# Designing a nanobody against an AraC family regulator

The target is an AraC family transcriptional regulator from Alkalimarinus.

Target sequence: MALDLTFVATKIQLVWREKPETVCCSLSQMAAELKMSRRTLQRKLKEENTCYLSLQDSARLDLTICFLAAGKSVEEISDALGFADRRCFTRAFKRWTGNSPRAYIKQL

Starting nanobody, numbered sequentially along the chain: QVQLQESGGGLVQAGGSLRLSCAVSGIRVSLEPMYWYRQAPGKQRELVAIILILEGTLYADSAKGRFTISRDNTKNTVYLQMDNLKPEDTAVYYCNAIIDGRDYWGQGTQVTVSS

A model of the two together, with the target as the first chain:
Amino acid sequence: MALDLTFVATKIQLVWREKPETVCCSLSQMAAELKMSRRTLQRKLKEENTCYLSLQDSARLDLTICFLAAGKSVEEISDALGFADRRCFTRAFKRWTGNSPRAYIKQL
Amino acid sequence: QVQLQESGGGLVQAGGSLRLSCAVSGIRVSLEPMYWYRQAPGKQRELVAIILILEGTLYADSAKGRFTISRDNTKNTVYLQMDNLKPEDTAVYYCNAIIDGRDYWGQGTQVTVSS
């Protein structure tokens, strides 16, 4: 992939690629990581036609798919992505994909 | 508006290759997981490949070792390189994105593999 470091969305993705456990960090925490204010980061993401929560949900889906393919349990994934419990995770996953995690992984 | 348009399908002999393209507008392919599906006549649509935003790729068992999903962020396009094609690969191929729980599909491109 050709990386365009002029986009802050790309910079955020690089942080999550290097440290997947940080996918649950707040917009303010990410802004600090990128050495800019929360307002500046939010504005730049808007200019790039996205927002932090949407990018974060897409990355959580991304990591979930990888974890499911690696055979991790729903509970392990829920904990890793910062959900309160399995039900919260399962509802989010169904909202993102239209399918339960079990139904989704059967396609793989 | 999110739009996806597939191209590159056609008739090819078994053992041949094709590269499918999915031109995308309304979103950036670097910011969303992108999918290829296929549907053969009389069969349910099945997943073929996924390209993830963190550069991971996943393949259905039927595609592993023969198909390669990729993207070009400059052209905002997703590709499916299909090698060593078999008659059982005959299907309409669709690219897909899921954004905020909503599916977006292209019109599909027909791939026909003759023996």

All structures and binding outcomes here come from a computer model of the interface, not from measurement.

## CDR1 and CDR2 at the target's surface

Is it correct to say that the E32Q mutant outperforms the starting nanobody in predicted binding?

Result: No, performance is about on par, and the starting design remains the running best. In CDR1, E32 hydrogen bonds to target S58, while glutamine only grazes it. Binder P33 gains contact with target D62 as binder I53 loses contact with S58. Neither the charge nor the hydrogen bond appears essential.

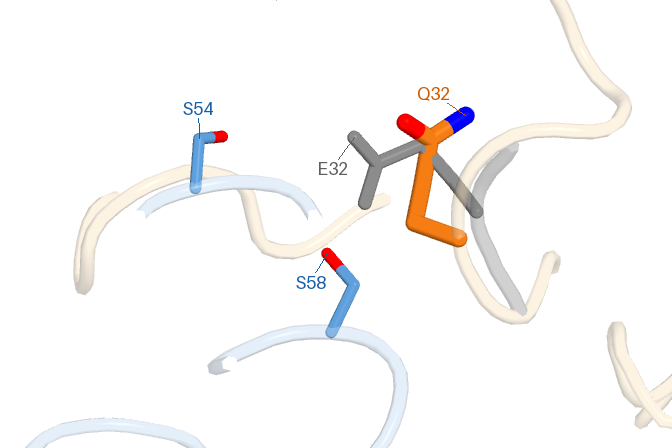
E32Q beside target S54 and S58, with the old side chain gray, the new one orange and target residues blue. Dashes in these pictures mark polar contacts in a single prediction; a bond that most other predictions lack is treated as absent in the text.

Is the L52N mutant predicted to be worse at binding than the running best?

Result: Yes, far worse. L52 in CDR2 rests against D62 and I65 on a target helix, and with asparagine the model cannot place the binder reliably. The two side chains are similar in size, but a polar amide is probably a poor partner for the target's hydrophobic I65.

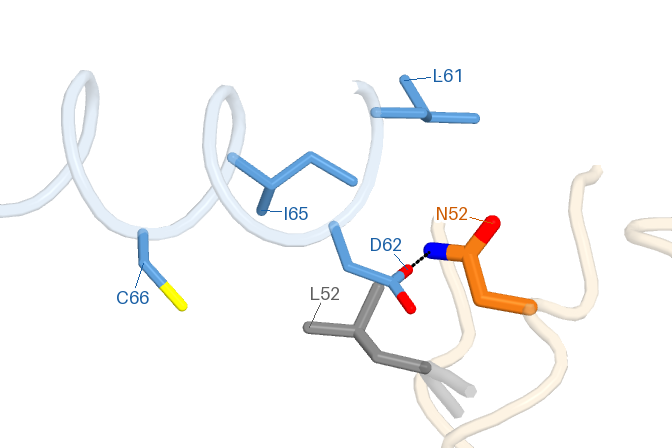
L52N beside target L61, D62, I65 and C66.

Does R28A render the binder less effective in the model?

Result: Yes, less effective. R28 in CDR1 lies against F7 in a target loop. The mutant has no dependable modelled position, but a plausible reading is that alanine is too short to cover the aromatic ring as arginine does.

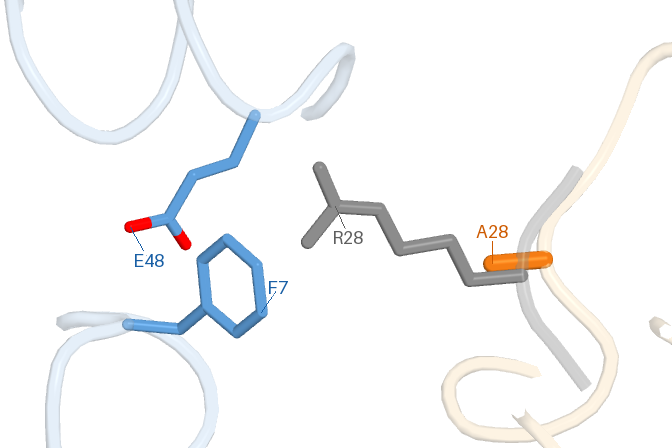
R28A beside target F7 and E48.

Is predicted binding impaired by L52I?

Result: Yes, severely. Leucine's fit against target D62 and I65 gives way to an uncertain binding arrangement. Isoleucine is just as hydrophobic but branches closer to the backbone, so this result and L52N together suggest that the site needs leucine's shape as well as its nonpolar character.

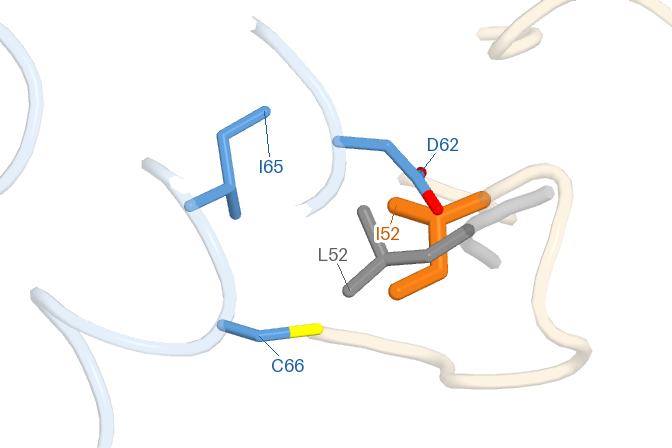
L52I beside target D62, I65 and C66.

What does P33I do to the computed strength of the complex?

Result: It strengthens it, and this mutant becomes the running best. Proline in CDR1 only brushes target L61 and D62, whereas isoleucine settles against both and reaches I65, probably filling space left open along the helix. Elsewhere, binder L47 gains contact with target L108, and binder L54 with target W16.

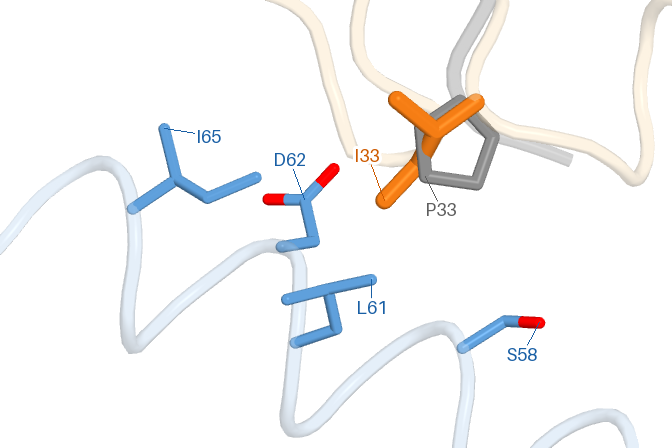
P33I beside target S58, L61, D62 and I65.

Is it correct to say that the mutant combining L31N and I33Y outperforms the running best in predicted binding?

Result: No, it falls far short. Binder L31 contacts target A9 and L55, and binder I33 contacts target L61, D62 and I65, but the double mutant cannot be placed with confidence. Asparagine may be too polar for the first patch, or tyrosine too bulky for the second. Because the replacements come together, neither can be singled out.

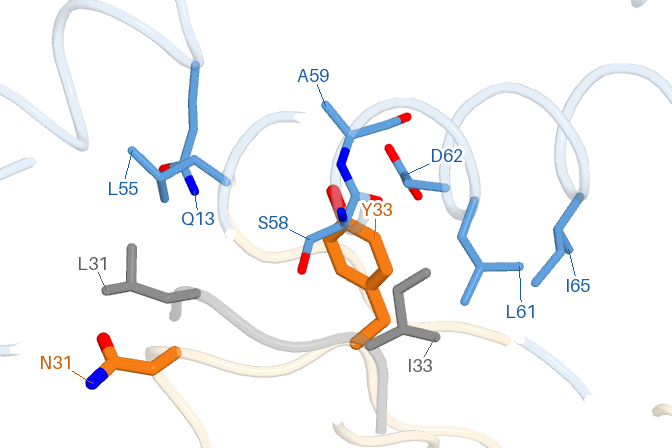
L31N and I33Y among target Q13, L55, S58, A59, L61, D62 and I65.

With I33 now in the binder, is the L52N mutant predicted to bind worse than the running best?

Result: Yes, far worse. Removing the leucine that meets target D62 and I65 again leaves no trustworthy arrangement. Binder I33 touches those same residues but apparently cannot stand in for L52.

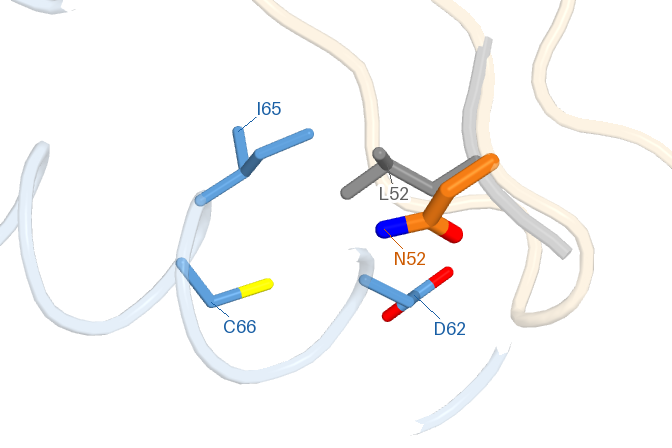
L52N, laid onto the earlier design's pose, beside target D62, I65 and C66.

## CDR2, its flank and CDR3

Do L58I and D103H together render the binder less effective in the model?

Result: No, more effective, and both are carried forward. In CDR2, L58 touches target A69, while I58 leans on target I65. In CDR3, D103 has no consistent partner, while H103 hydrogen bonds to the backbone of target T97. The gain could come from the shifted hydrophobic contact, the new bond or both.

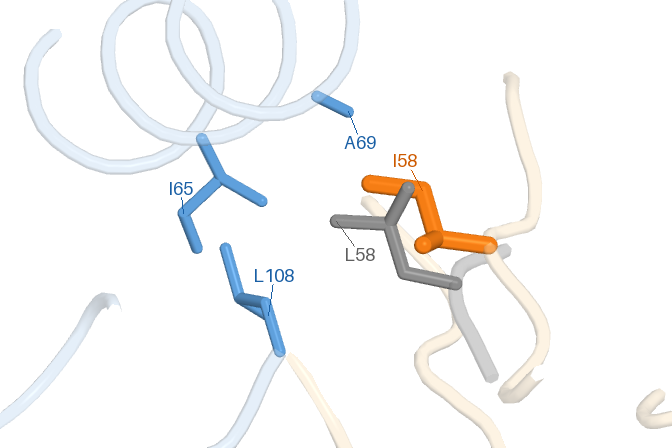
L58I beside target I65, A69 and L108.

Is predicted binding impaired by I53L?

Result: No, it is roughly preserved, and the running best keeps I53. Both CDR2 residues touch target S58 and D62 and bond to D62 through their backbone. Leucine adds contacts with target Q13 and A59 and a backbone hydrogen bond to target R17. Meanwhile, binder L54 gains target L14 but loses W16, A59 and its backbone bond to D62, so the gains and losses may cancel.

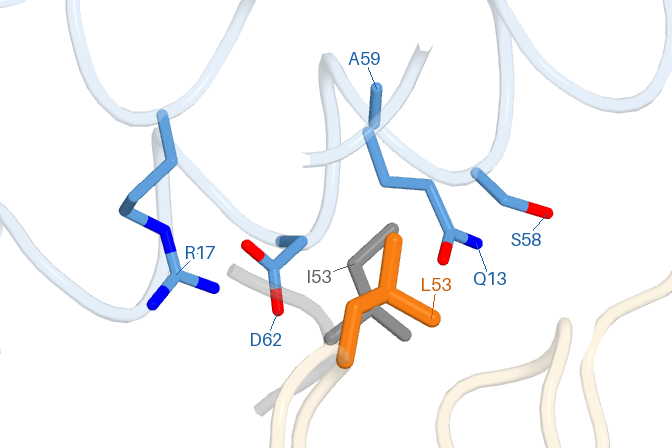
I53L among target Q13, R17, S58, A59 and D62.

What does T57S do to the computed strength of the complex?

Result: It strengthens it, and S57 joins the running best. Serine is threonine without a methyl group, and neither residue keeps a steady hold on the target from this CDR2 position. The contacts do not explain the gain.

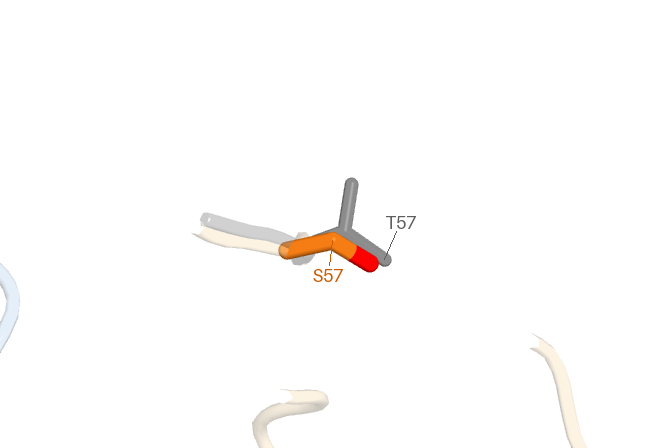
T57S, with no target residue close enough to be drawn.

Is it correct to say that the I58T mutant outperforms the running best in predicted binding?

Result: No, it underperforms by a wide margin. Binder I58 sits against target I65, which threonine hardly reaches. Threonine branches at the same point but is shorter and carries a hydroxyl, suggesting that this position needs the larger nonpolar surface that isoleucine or leucine provides.

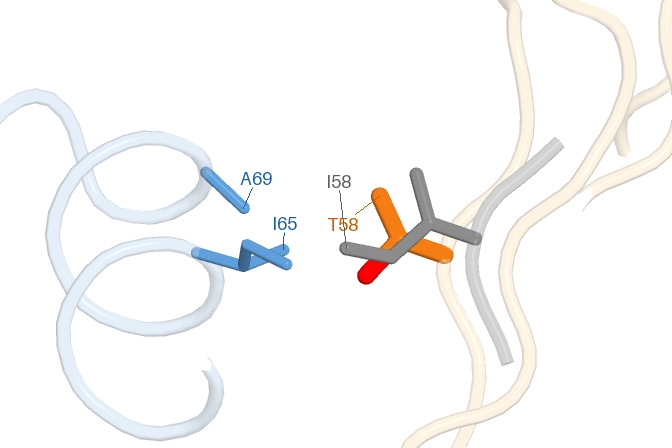
I58T beside target I65 and A69.

Is the L54I mutant predicted to be worse at binding than the running best?

Result: Yes, it is worse. L54 in CDR2 nestles among target Q13, W16, A59, D62 and L63. Isoleucine keeps the backbone hydrogen bonds to target R17 and D62 and now rests against R17, but loses Q13 and L63. Nearby, binder I53 trades packing against target D62 for Q13, and binder E55 gains a backbone bond to target D62 and contact with C66. These additions do not seem to make up for leucine's fit in the pocket.

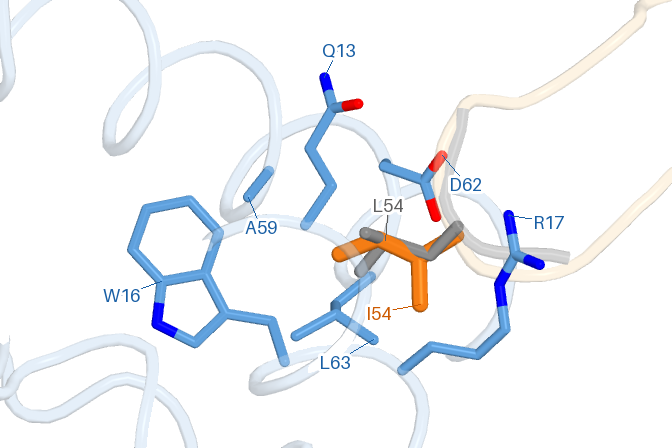
L54I among target Q13, W16, R17, A59, D62 and L63.

## The target's C-terminal region

Does Y35M render the binder less effective in the model?

Result: Yes, much less effective. Y35 in CDR1 both lies against target Y104 and hydrogen bonds to it, whereas methionine scarcely meets it. Binder I33 also loses target I65, although binder I98 gains target L61. A flexible chain with neither ring nor hydroxyl seems unable to do tyrosine's job.

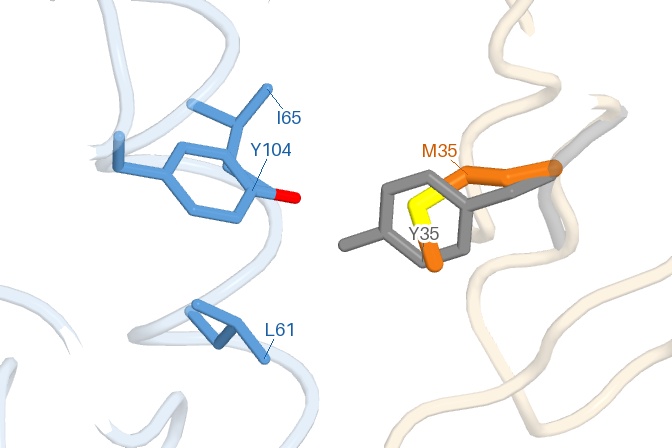
Y35M beside target L61, I65 and Y104.

Is predicted binding impaired by Y35F?

Result: Yes, impaired. Phenylalanine, which lacks only the hydroxyl, leaves target Y104 for I65. Binder Y37 loses its hydrogen bond to target Q107, and binder I33 and L47 lose target I65 and L108, respectively. A salt bridge from binder E55 to target R17 and new contacts from binder I98 to target L61 and W96 do not compensate. Taken with Y35M, this suggests that the ring is useful and that the hydroxyl holds it against target Y104.

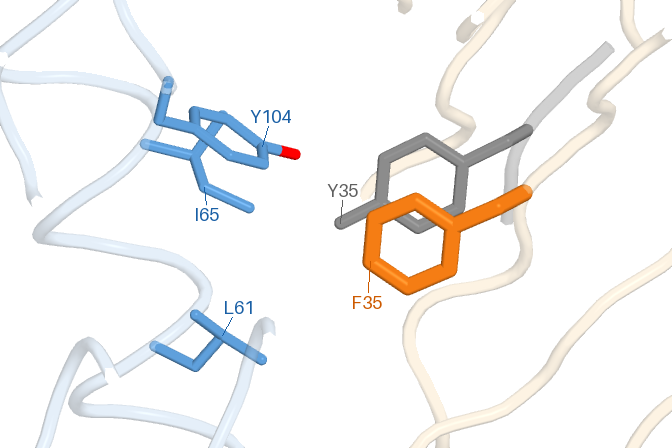
Y35F beside target L61, I65 and Y104.

What does G101N do to the computed strength of the complex?

Result: It weakens it. G101 in CDR3 forms backbone-to-backbone hydrogen bonds with target R95 and W96. Asparagine keeps the R95 bond, rests against that residue and bonds to the backbone of target G98, but loses the W96 bond. Binder L47 also parts from target L108. Having no side chain may be what lets glycine pair so closely with the target's backbone.

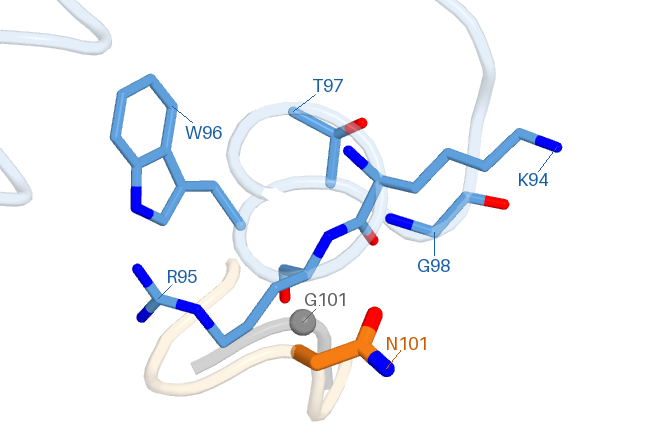
G101N beside target K94, R95, W96, T97 and G98.

## Along the three binding loops

Is it correct to say that the L31I mutant outperforms the running best in predicted binding?

Result: No, the two are about level, and L31 stays. Isoleucine keeps this CDR1 position's contacts with target T50 and L55 but loses A9, and binder I58 loses contact with target I65. The patch appears more tolerant of altered branching than the sites around binder L52 and L54.

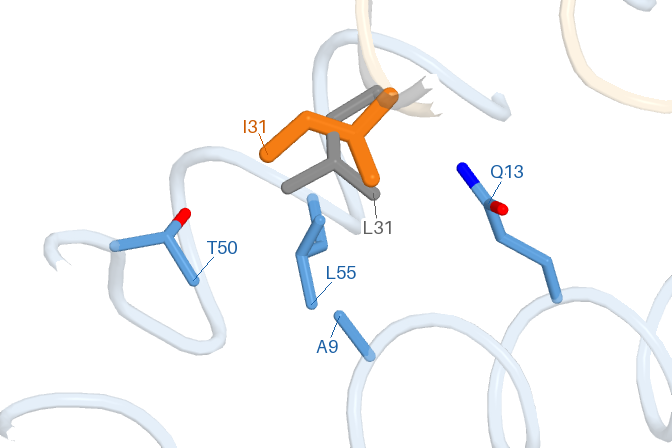
L31I beside target A9, Q13, T50 and L55.

Is the E55G mutant predicted to be worse at binding than the running best?

Result: No, it is better, and it becomes the running best. E55 in CDR2 only skims target R17, D62 and C66, and glycine makes no lasting contact. Glycine might let the loop bend more easily beside binder L54, but the contacts alone do not account for the improvement.

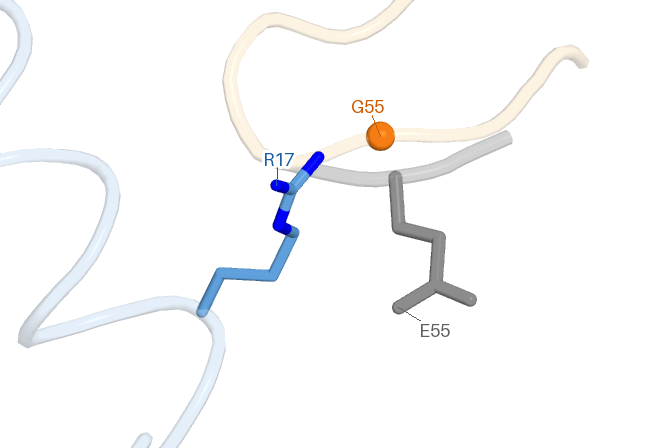
E55G beside target R17.

Does G101Q render the binder less effective in the model?

Result: Yes, far less effective. Glutamine touches and hydrogen bonds to target R95, but glycine's backbone pairing with R95 and W96 disappears. Binder Y35 also loses its hold on target Y104, and binder Y37 its bond to target Q107. As with G101N, a side chain here seems to disturb the close approach of the backbones, with effects that spread across the interface.

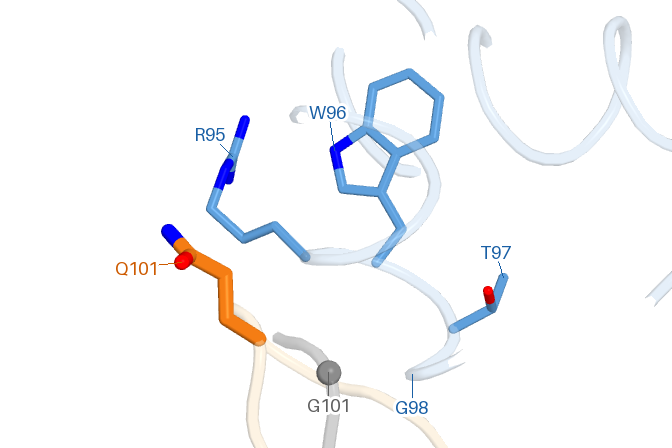
G101Q beside target R95, W96, T97 and G98.

## The whole interface

The best design overall is the E55G mutant, which also carries P33I, T57S, L58I and D103H. It is predicted to bind far better than the starting nanobody, and its interface is modelled with confidence.

Final sequence: QVQLQESGGGLVQAGGSLRLSCAVSGIRVSLEIMYWYRQAPGKQRELVAIILILGGSIYADSAKGRFTISRDNTKNTVYLQMDNLKPEDTAVYYCNAIIDGRHYWGQGTQVTVSS

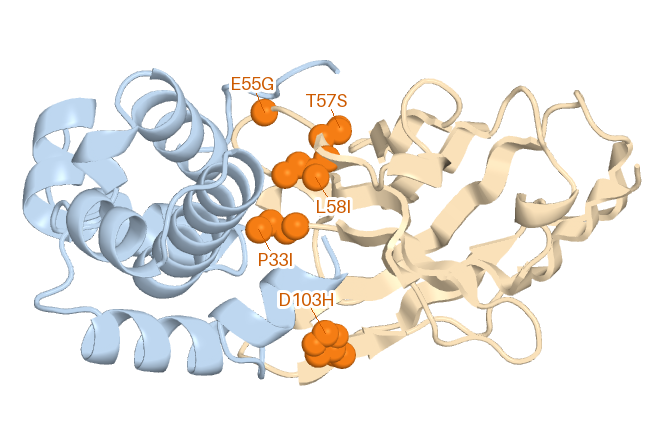
The final complex, with the target pale blue, the binder pale orange and the side chains that differ from the start as orange spheres.

The predictions favor a binder that covers the target's helical surface around L61, D62 and I65 with well-fitted hydrophobic side chains: isoleucine at binder positions 33 and 58, and leucine at 52. They also favor leucine at 54, reaching toward target W16 and L63. Shape matters, since even isoleucine is a poorer choice at 52 and 54, while positions 31 and 53 accept either isomer.

Toward the target's C-terminus, the predictions favor tyrosine at binder position 35 to engage target Y104, and glycine at 101 to pair with the backbone of target R95 and W96. Histidine at 103 bonds to target T97, though its benefit is seen only together with L58I. Elsewhere on the binder, arginine is preferred to alanine at 28, against target F7, and the small residues G55 and S57 are favored despite making no steady contact.

The changes to avoid, by these predictions, are small polar side chains at binder positions 52 and 58, loss of tyrosine's hydroxyl or ring at 35, the combination of L31N and I33Y, and an added side chain at 101.